Designing a minibinder against an archaeal UBA domain-containing protein

The site on this archaeal UBA domain-containing protein poses a problem of mixed chemistry. Its helices expose leucine, isoleucine and tyrosine side chains among lysines and glutamates, so a binder has to cover nonpolar surface while accommodating charges of both signs.

Target sequence: MLQKKILEIVENQIRENNPKETKETLIRLRNLGYNRQDALQKIGTVVEEEIYDVLKHKEKFNKERFIRKLFTLK

Starting binder, a helical protein of 94 residues: MSEKIKNLRKRAENLSDSTRRERILEILDEVEEIGDDEVADKMEELFDKFPDDASALVLADAIVGLSPEEIREAKESMDDDLRELFEEVLDEID

In silico complex, binder last:
Amino acid sequence: MLQKKILEIVENQIRENNPKETKETLIRLRNLGYNRQDALQKIGTVVEEEIYDVLKHKEKFNKERFIRKLFTLK
Amino acid sequence: MSEKIKNLRKRAENLSDSTRRERILEILDEVEEIGDDEVADKMEELFDKFPDDASALVLADAIVGLSPEEIREAKESMDDDLRELFEEVLDEID
Repeated sequence: MLQKKILEIVENQIRENNPKETKETLIRLRNLGYNRQDALQKIGTVVEEEIYDVLKHKEKFNKERFIRKLFTLK
Repeated sequence: MSEKIKNLRKRAENLSDSTRRERILEILDEVEEIGDDEVADKMEELFDKFPDDASALVLADAIVGLSPEEIREAKESMDDDLRELFEEVLDEID
């Protein structure tokens, strides 16, 4: 199931602290009141949106763009 | 006016994932405007297979109609983890 695979990517980023902003975003969302699973799901939408942009808009994967989207999560 | 789009909107509003729900509703508006029956058919198929997997629905819109060259170019821009995910997306959606 794609949703699980996306969450595995997010978990790997957190485990490796790469990018460090993913773990920072998890902590921030948890402080806003989201449980861990809901926070991970929100971070997963950023992974999806980046893949969507690469495929639909013919863009290159962009780490800085990914990080900026993480900062917009509320 | 497609009855299919009306049903897809209704099912999308019941998705448990509120963040992806909004994105899917935007995609459905675009599909209706363009009249992209291929994407609508694929989304209906994926709703039946995976009733609450919003990720599959979002990515179906991006993948339907890609040529083998476009797929190859997309993979070249991805790191190993994303490329593996993308290949799984292709397998599940196709």

All structures and effects described here are computed, and none has been confirmed by experiment. Mutations are always in the binder. Each design is made from and compared with the baseline, the best design up to that point.

1. D61R reverses a charge in helix 4, where the aspartate hydrogen-bonds to target Y52 and forms a salt bridge with target K56. The design scores above the starting binder and becomes the baseline. The arginine lies against Y52 and keeps a backbone hydrogen bond to K56, while binder D17 and T19 pick up contacts with target Q3 and K42. The lost salt bridge appears dispensable, though the local contacts do not explain the gain.

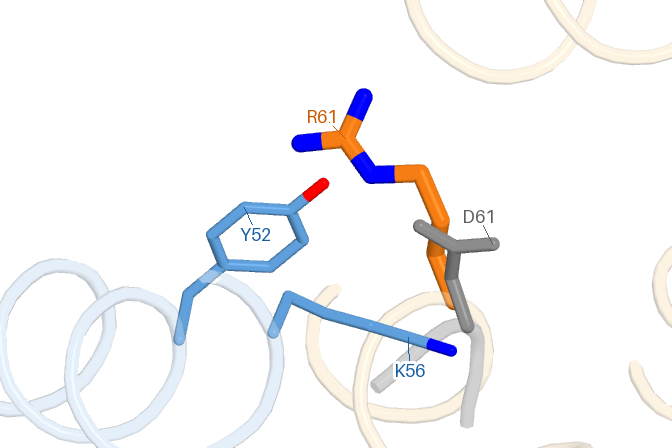
D61R beside target Y52 and K56, with the old side chain in gray, the new one in orange and target residues in blue. Here and below, any dashes link polar atoms that lie close in one sampled model; the text follows the consensus of the predictions, so the two can differ.

2. D53I replaces a loop aspartate that rests on target M1 and hydrogen-bonds to the backbone of L2. Predicted affinity falls sharply, and the mutation is dropped. The complex has no reliable modelled arrangement. An isoleucine side chain cannot accept a hydrogen bond, so an anchor at the target's N-terminus may be lost.

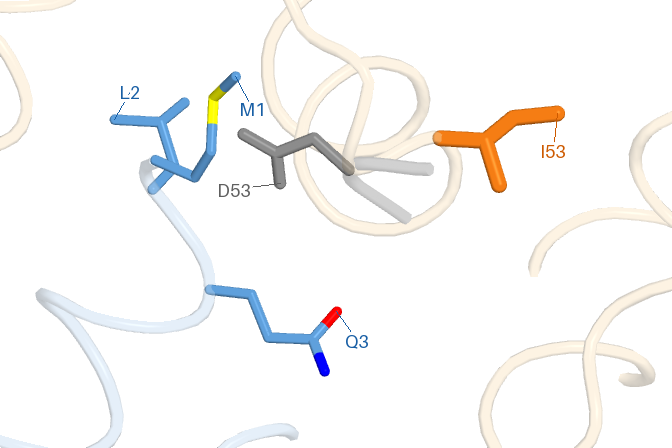
D53I overlaid on the earlier design's pose, with target M1, L2 and Q3.

3. E30D/S55T/V89I combines conservative changes. E30 in helix 2 has no lasting target contact, S55 in helix 4 touches target L2 and Q3 and hydrogen-bonds to E48, and V89 in helix 6 meets target L2. The combination scores below the baseline and is set aside. T55 keeps the serine's contacts and adds target I6, I89 still meets L2, and D30 stays clear. Binder D17 loses its hydrogen bond to target Q3, but no single mutation can be blamed.

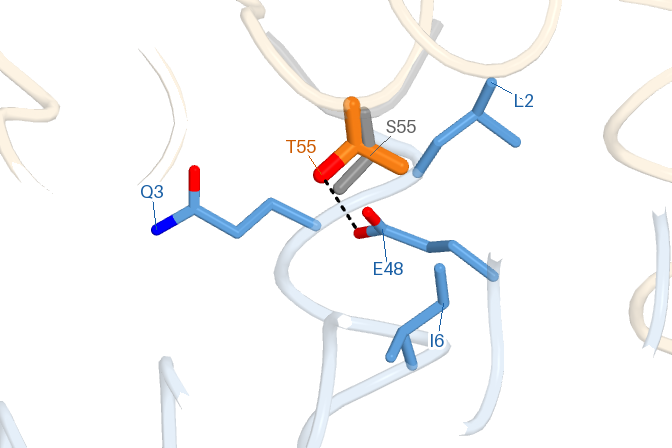
S55T with target L2, Q3, I6 and E48.

4. E92K reverses a charge near the end of helix 6, where the glutamate leans on target L2. The mutation is predicted to be harmless but no help, and the baseline stands. Lysine makes the same contact, which probably depends on the methylene groups both residues share.

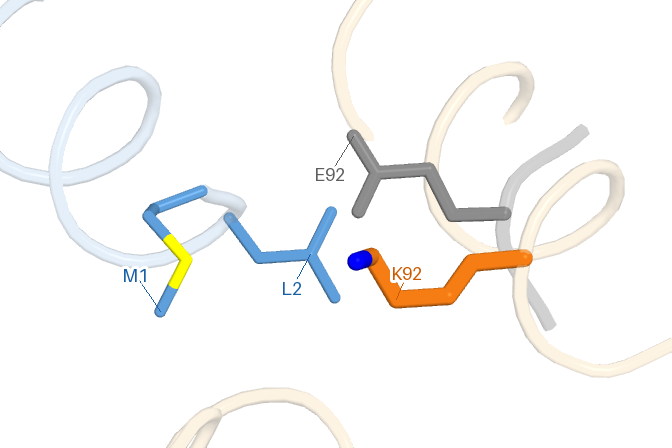
E92K with target M1 and L2.

5. F86L shrinks a helix 6 side chain that sits against target L55. Predicted affinity rises, and this design becomes the baseline. Leucine retains the L55 contact, binder E70 reaches target K58, and binder S77 gains packing and a hydrogen bond to the backbone of target F61. The smaller hydrophobic residue may let helix 5 settle against that target loop.

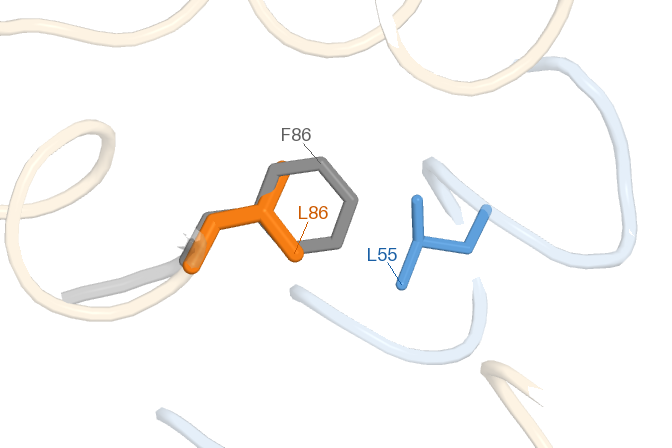
F86L with target L55.

6. S55T/E92K pairs mutations seen earlier. S55 contacts target L2, Q3 and E48, and E92 contacts target L2. Together they are predicted to be helpful, and both are carried forward. T55 and K92 each touch L2, the hydrogen bond to E48 disappears, and binder V58 and L59 now press on target Y52. The neutral result in design 4 points toward threonine adjusting how helix 4 sits, but the baseline has since changed and S55T is never tested alone.

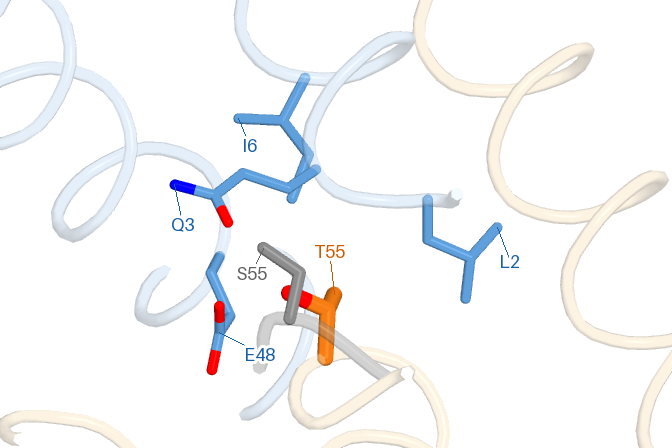
S55T with target L2, Q3, I6 and E48.

7. A62V/L86E alters an alanine in helix 4 that fits against target Y52, L55 and K56, and the helix 6 leucine beside target L55. The pair scores far below the baseline and is discarded. No dependable binding mode emerges. Valine could crowd a tight space, glutamate could bury a charge against nonpolar surface, or both.

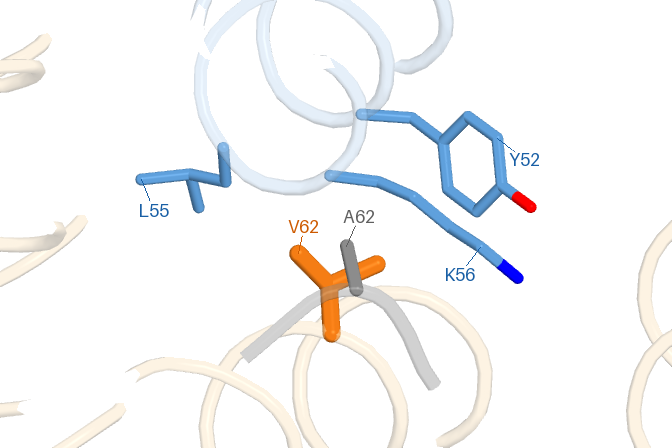
A62V with target Y52, L55 and K56.

8. R20E/E84D changes residues that form salt bridges, R20 in helix 2 with target E48 and E84 in helix 6 with target K5. Predicted affinity falls steeply, so neither is kept. E20 puts a negative charge near E48, and the shorter D84 hardly reaches K5. Repulsion and the loss of both ion pairs are likely causes, in unknown proportion.

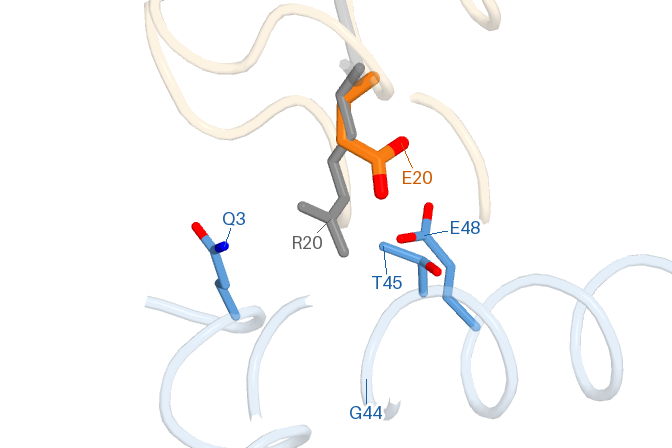
R20E with target Q3, G44, T45 and E48.

9. D53W/S77M enlarges the loop residue touching target L2 and a helix 5 serine that meets target K60 and F61 and hydrogen-bonds to the F61 backbone. The pair is predicted to be very harmful, and the baseline stays. The binder cannot be placed with confidence. Methionine lacks the serine's hydroxyl and tryptophan the aspartate's carboxylate, so either could undo a polar anchor.

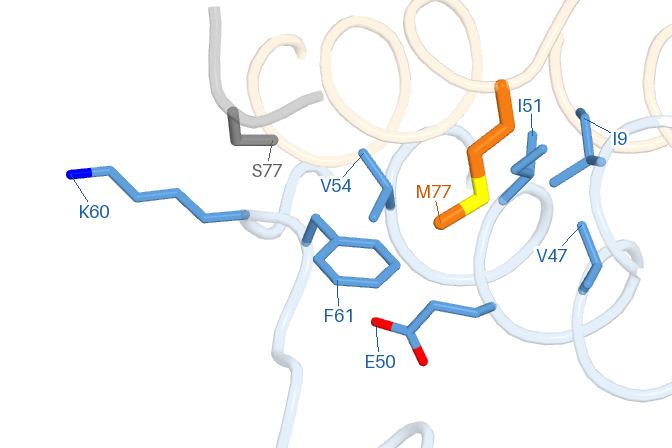
S77M overlaid on the earlier design's pose, with target residues including I51, V54, K60 and F61.

10. V58A/G65R/M78L changes a helix 4 valine against target Y52, a loop glycine with no regular target contact, and a loop methionine against target I51 and V54. The design scores far below the baseline and is not retained. A58 only grazes Y52 and E48, L78 keeps V54 but loses I51, and R65 finds no partner. The salt bridge from binder R20 to target E48 also goes. Thinner hydrophobic packing plausibly contributes, as might the loss of glycine's flexibility.

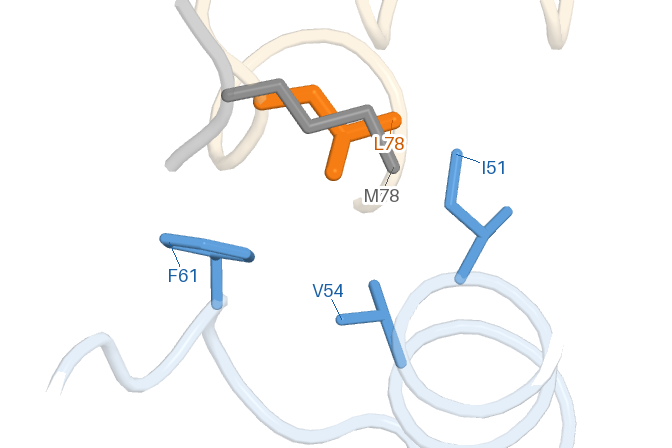
M78L with target I51, V54 and F61.

11. D53W is now tested alone, replacing the aspartate beside target L2. Predicted affinity falls a long way, and the baseline is unchanged. The tryptophan makes no stable target contact, binder D52 takes over at target M1 and the L2 backbone, and binder L59 and R61 leave target Y52. With design 2, this suggests that position 53 needs a small polar group to hold the binder in register.

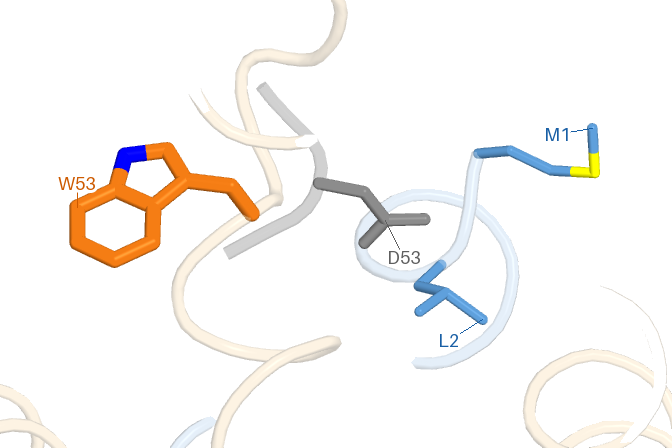
D53W with target M1 and L2.

12. R23W/T55L/V89L introduces larger hydrophobic residues. R23 in helix 2 brushes target E48, E49 and Y52, while T55 and V89 both contact target L2. The set is predicted to be strongly harmful and is abandoned. The modelled placement is too uncertain to give contacts. Crowding around L2 or loss of the arginine could be responsible.

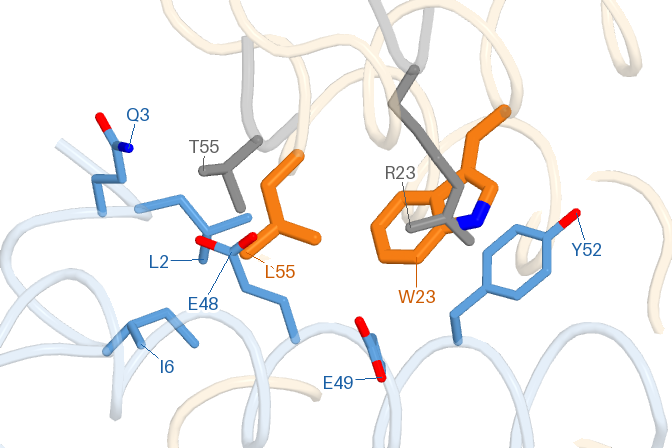
T55L and R23W with target L2, Q3, I6, E48, E49 and Y52.

13. R23I changes only the arginine that lightly touches target E48, E49 and Y52. This design scores below the baseline and is left behind. Isoleucine has no persistent target contact, and binder R20 and R61 lose packing against target E48 and Y52, respectively. A long, positive side chain probably suits this acidic patch even when its direct contact is light.

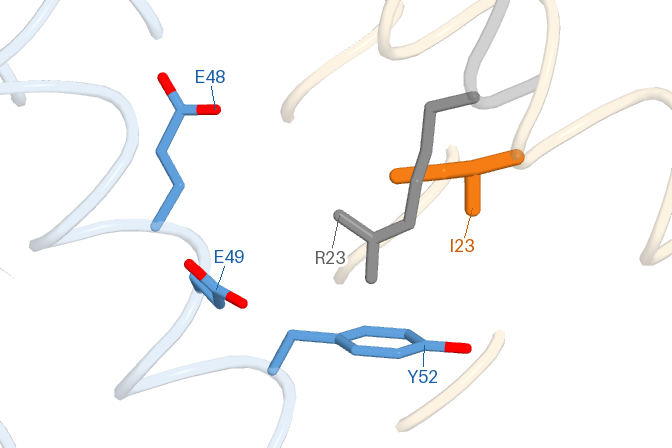
R23I with target E48, E49 and Y52.

14. A74I enlarges a helix 5 alanine that just reaches target V54 and L55. Predicted affinity falls, and the baseline keeps its alanine. Isoleucine does pack against both residues, but binder R20 loses packing on target E48. The added bulk may shift the binder enough to cost more than it gains.

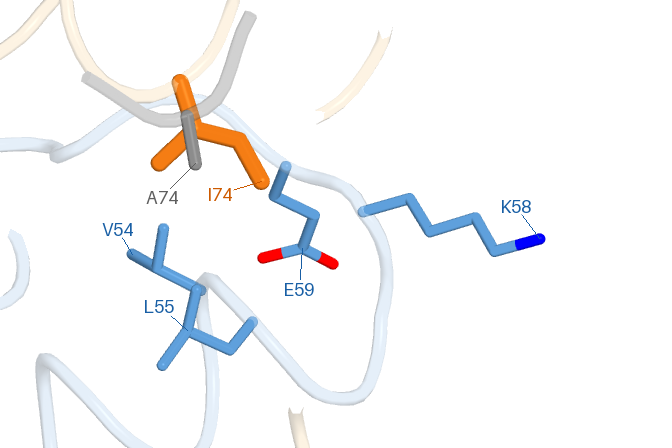
A74I with target V54, L55, K58 and E59.

15. E84P replaces the helix 6 glutamate that pairs with target K5. It is predicted to be very harmful and goes no further. Proline makes no lasting target contact, and binder V58 and A62 lose their contacts with target Y52 and K56, respectively. As in design 8, the K5 salt bridge is gone, and proline may also distort the helix because it has no backbone NH.

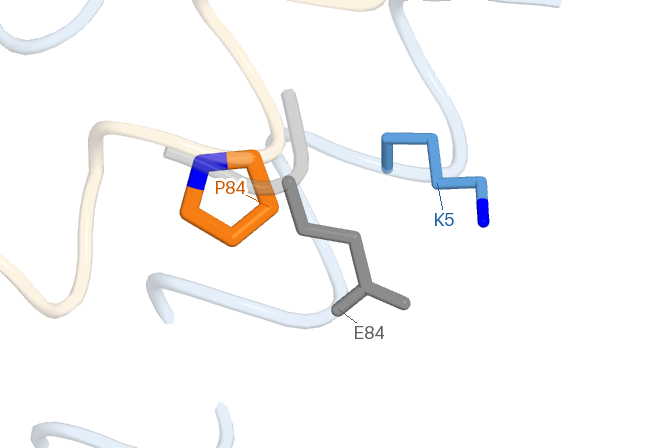
E84P with target K5.

16. E26D/R61S/A74I changes a helix 2 glutamate with no regular target contact, the arginine that lies on target Y52 and K56, and the alanine near target V54 and L55. The combination scores above the baseline and replaces it. D26 skims Y52 and K56, S61 stays clear, and I74 packs against V54 and L55. Binder I27 now meets target Y52 and K56, and binder R23 meets target E49. Removing R61 may relieve repulsion with K56 and make room for helix 2. A74I alone scores below the same baseline, so the gain seems to need at least one of the other mutations.

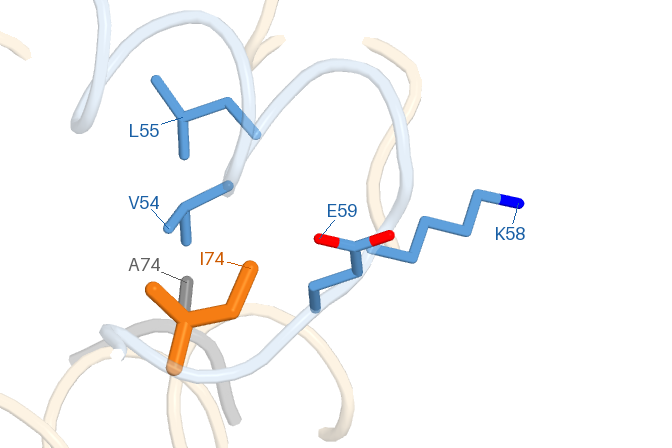
A74I with target V54, L55, K58 and E59.

17. M78D puts an acid in place of the loop methionine, which now only brushes target V54 and F61. Predicted affinity falls sharply, and the methionine stays. Aspartate has no steady partner on the target, binder I74 comes away from target V54 and L55, and binder L66 also leaves L55. A charge beside this hydrophobic patch probably disrupts the neighboring packing.

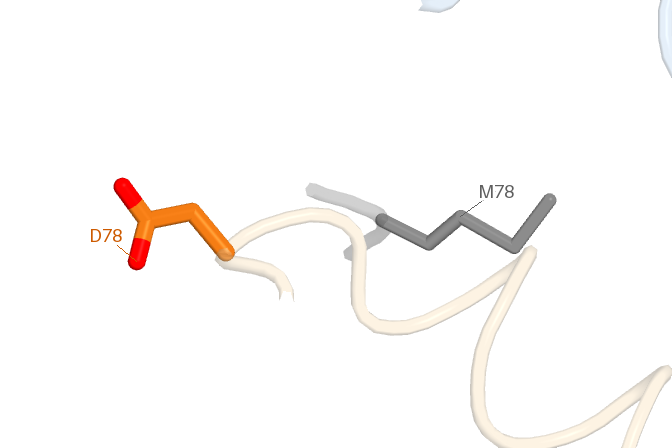
M78D, with the old binder overlaid on the new pose and no target residue near enough to draw.

18. S16A changes a loop serine that makes no consistent target contact. The design scores level with the baseline and is not adopted. Alanine is equally uninvolved, which suggests that the hydroxyl matters little to the interface.

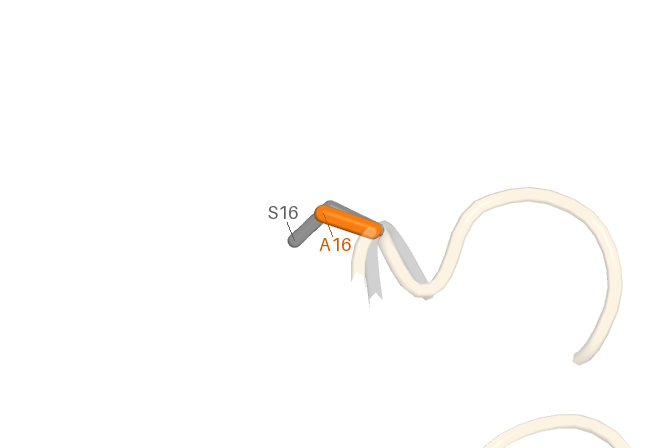
S16A, with no target residue near enough to draw.

19. L66H/L86K replaces a loop leucine against target L55 and K58 and a helix 6 leucine that now lightly touches target I51 and L55. The pair scores far below the baseline and is not kept. H66 still meets K58 and hydrogen-bonds to the backbone of target L55 and K56, while K86 has no stable target contact. Binder I74 and S77 lose target V54 and K60, respectively. The new hydrogen bonds apparently do not make up for the nonpolar packing, though the mutations cannot be separated.

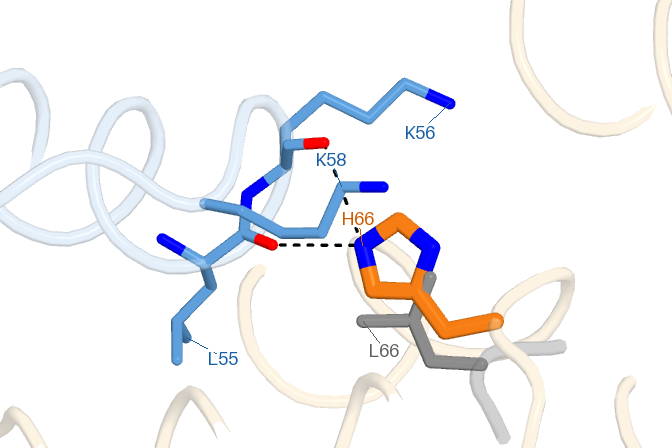
L66H, with the old binder overlaid on the new pose, beside target L55, K56 and K58.

The best design overall is design 16, which differs from the start by E26D/S55T/D61S/A74I/F86L/E92K. It scores far above the starting binder, and its interface is predicted with confidence.

Final sequence: MSEKIKNLRKRAENLSDSTRRERILDILDEVEEIGDDEVADKMEELFDKFPDDATALVLASAIVGLSPEEIREIKESMDDDLRELLEEVLDKID

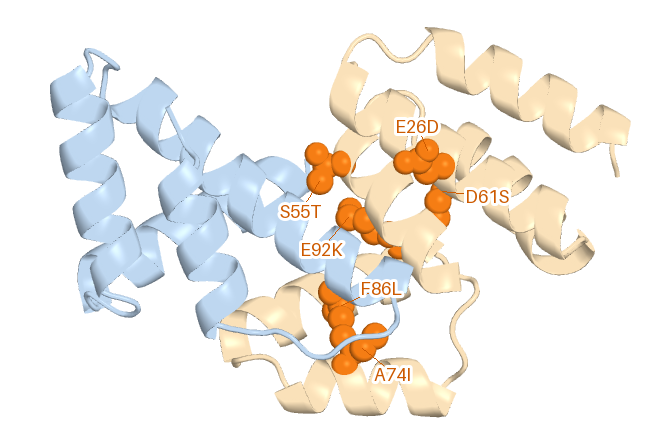
The final complex, with the target in pale blue, the binder in pale orange and the side chains that differ from the start as orange spheres.

The predictions favor closely fitted hydrophobic side chains over the target's I51, Y52, V54, L55 and F61. In the final model, binder I27, V58, L59, A62, I63, L66, I74 and L82 cover this surface, although I74 appears in an improved design only alongside other changes. Leucine is preferred to phenylalanine at binder position 86, and methionine is the best residue tried at 78. Around target L2, binder T55, A56, L85 and V89 supply the packing, with L85 extending to target I6 and I9.

At the rim, the predictions favor matched polar groups: binder R20 and R23 opposite target E48, binder E84 opposite target K5, and binder D53 and S77 at the target backbone of L2 and F61. Binder E30 and E70 also pair with target K56 and K58, while binder position 61 needs no salt bridge and positions 16 and 92 tolerate the swaps tried. The changes to avoid are large hydrophobic residues at binder position 53, loss of positive charge facing target E48, proline at 84 and charge at 78. Charge at 86 and extra bulk at 55, 62 or 89 are also suspect, on weaker evidence from combined mutations.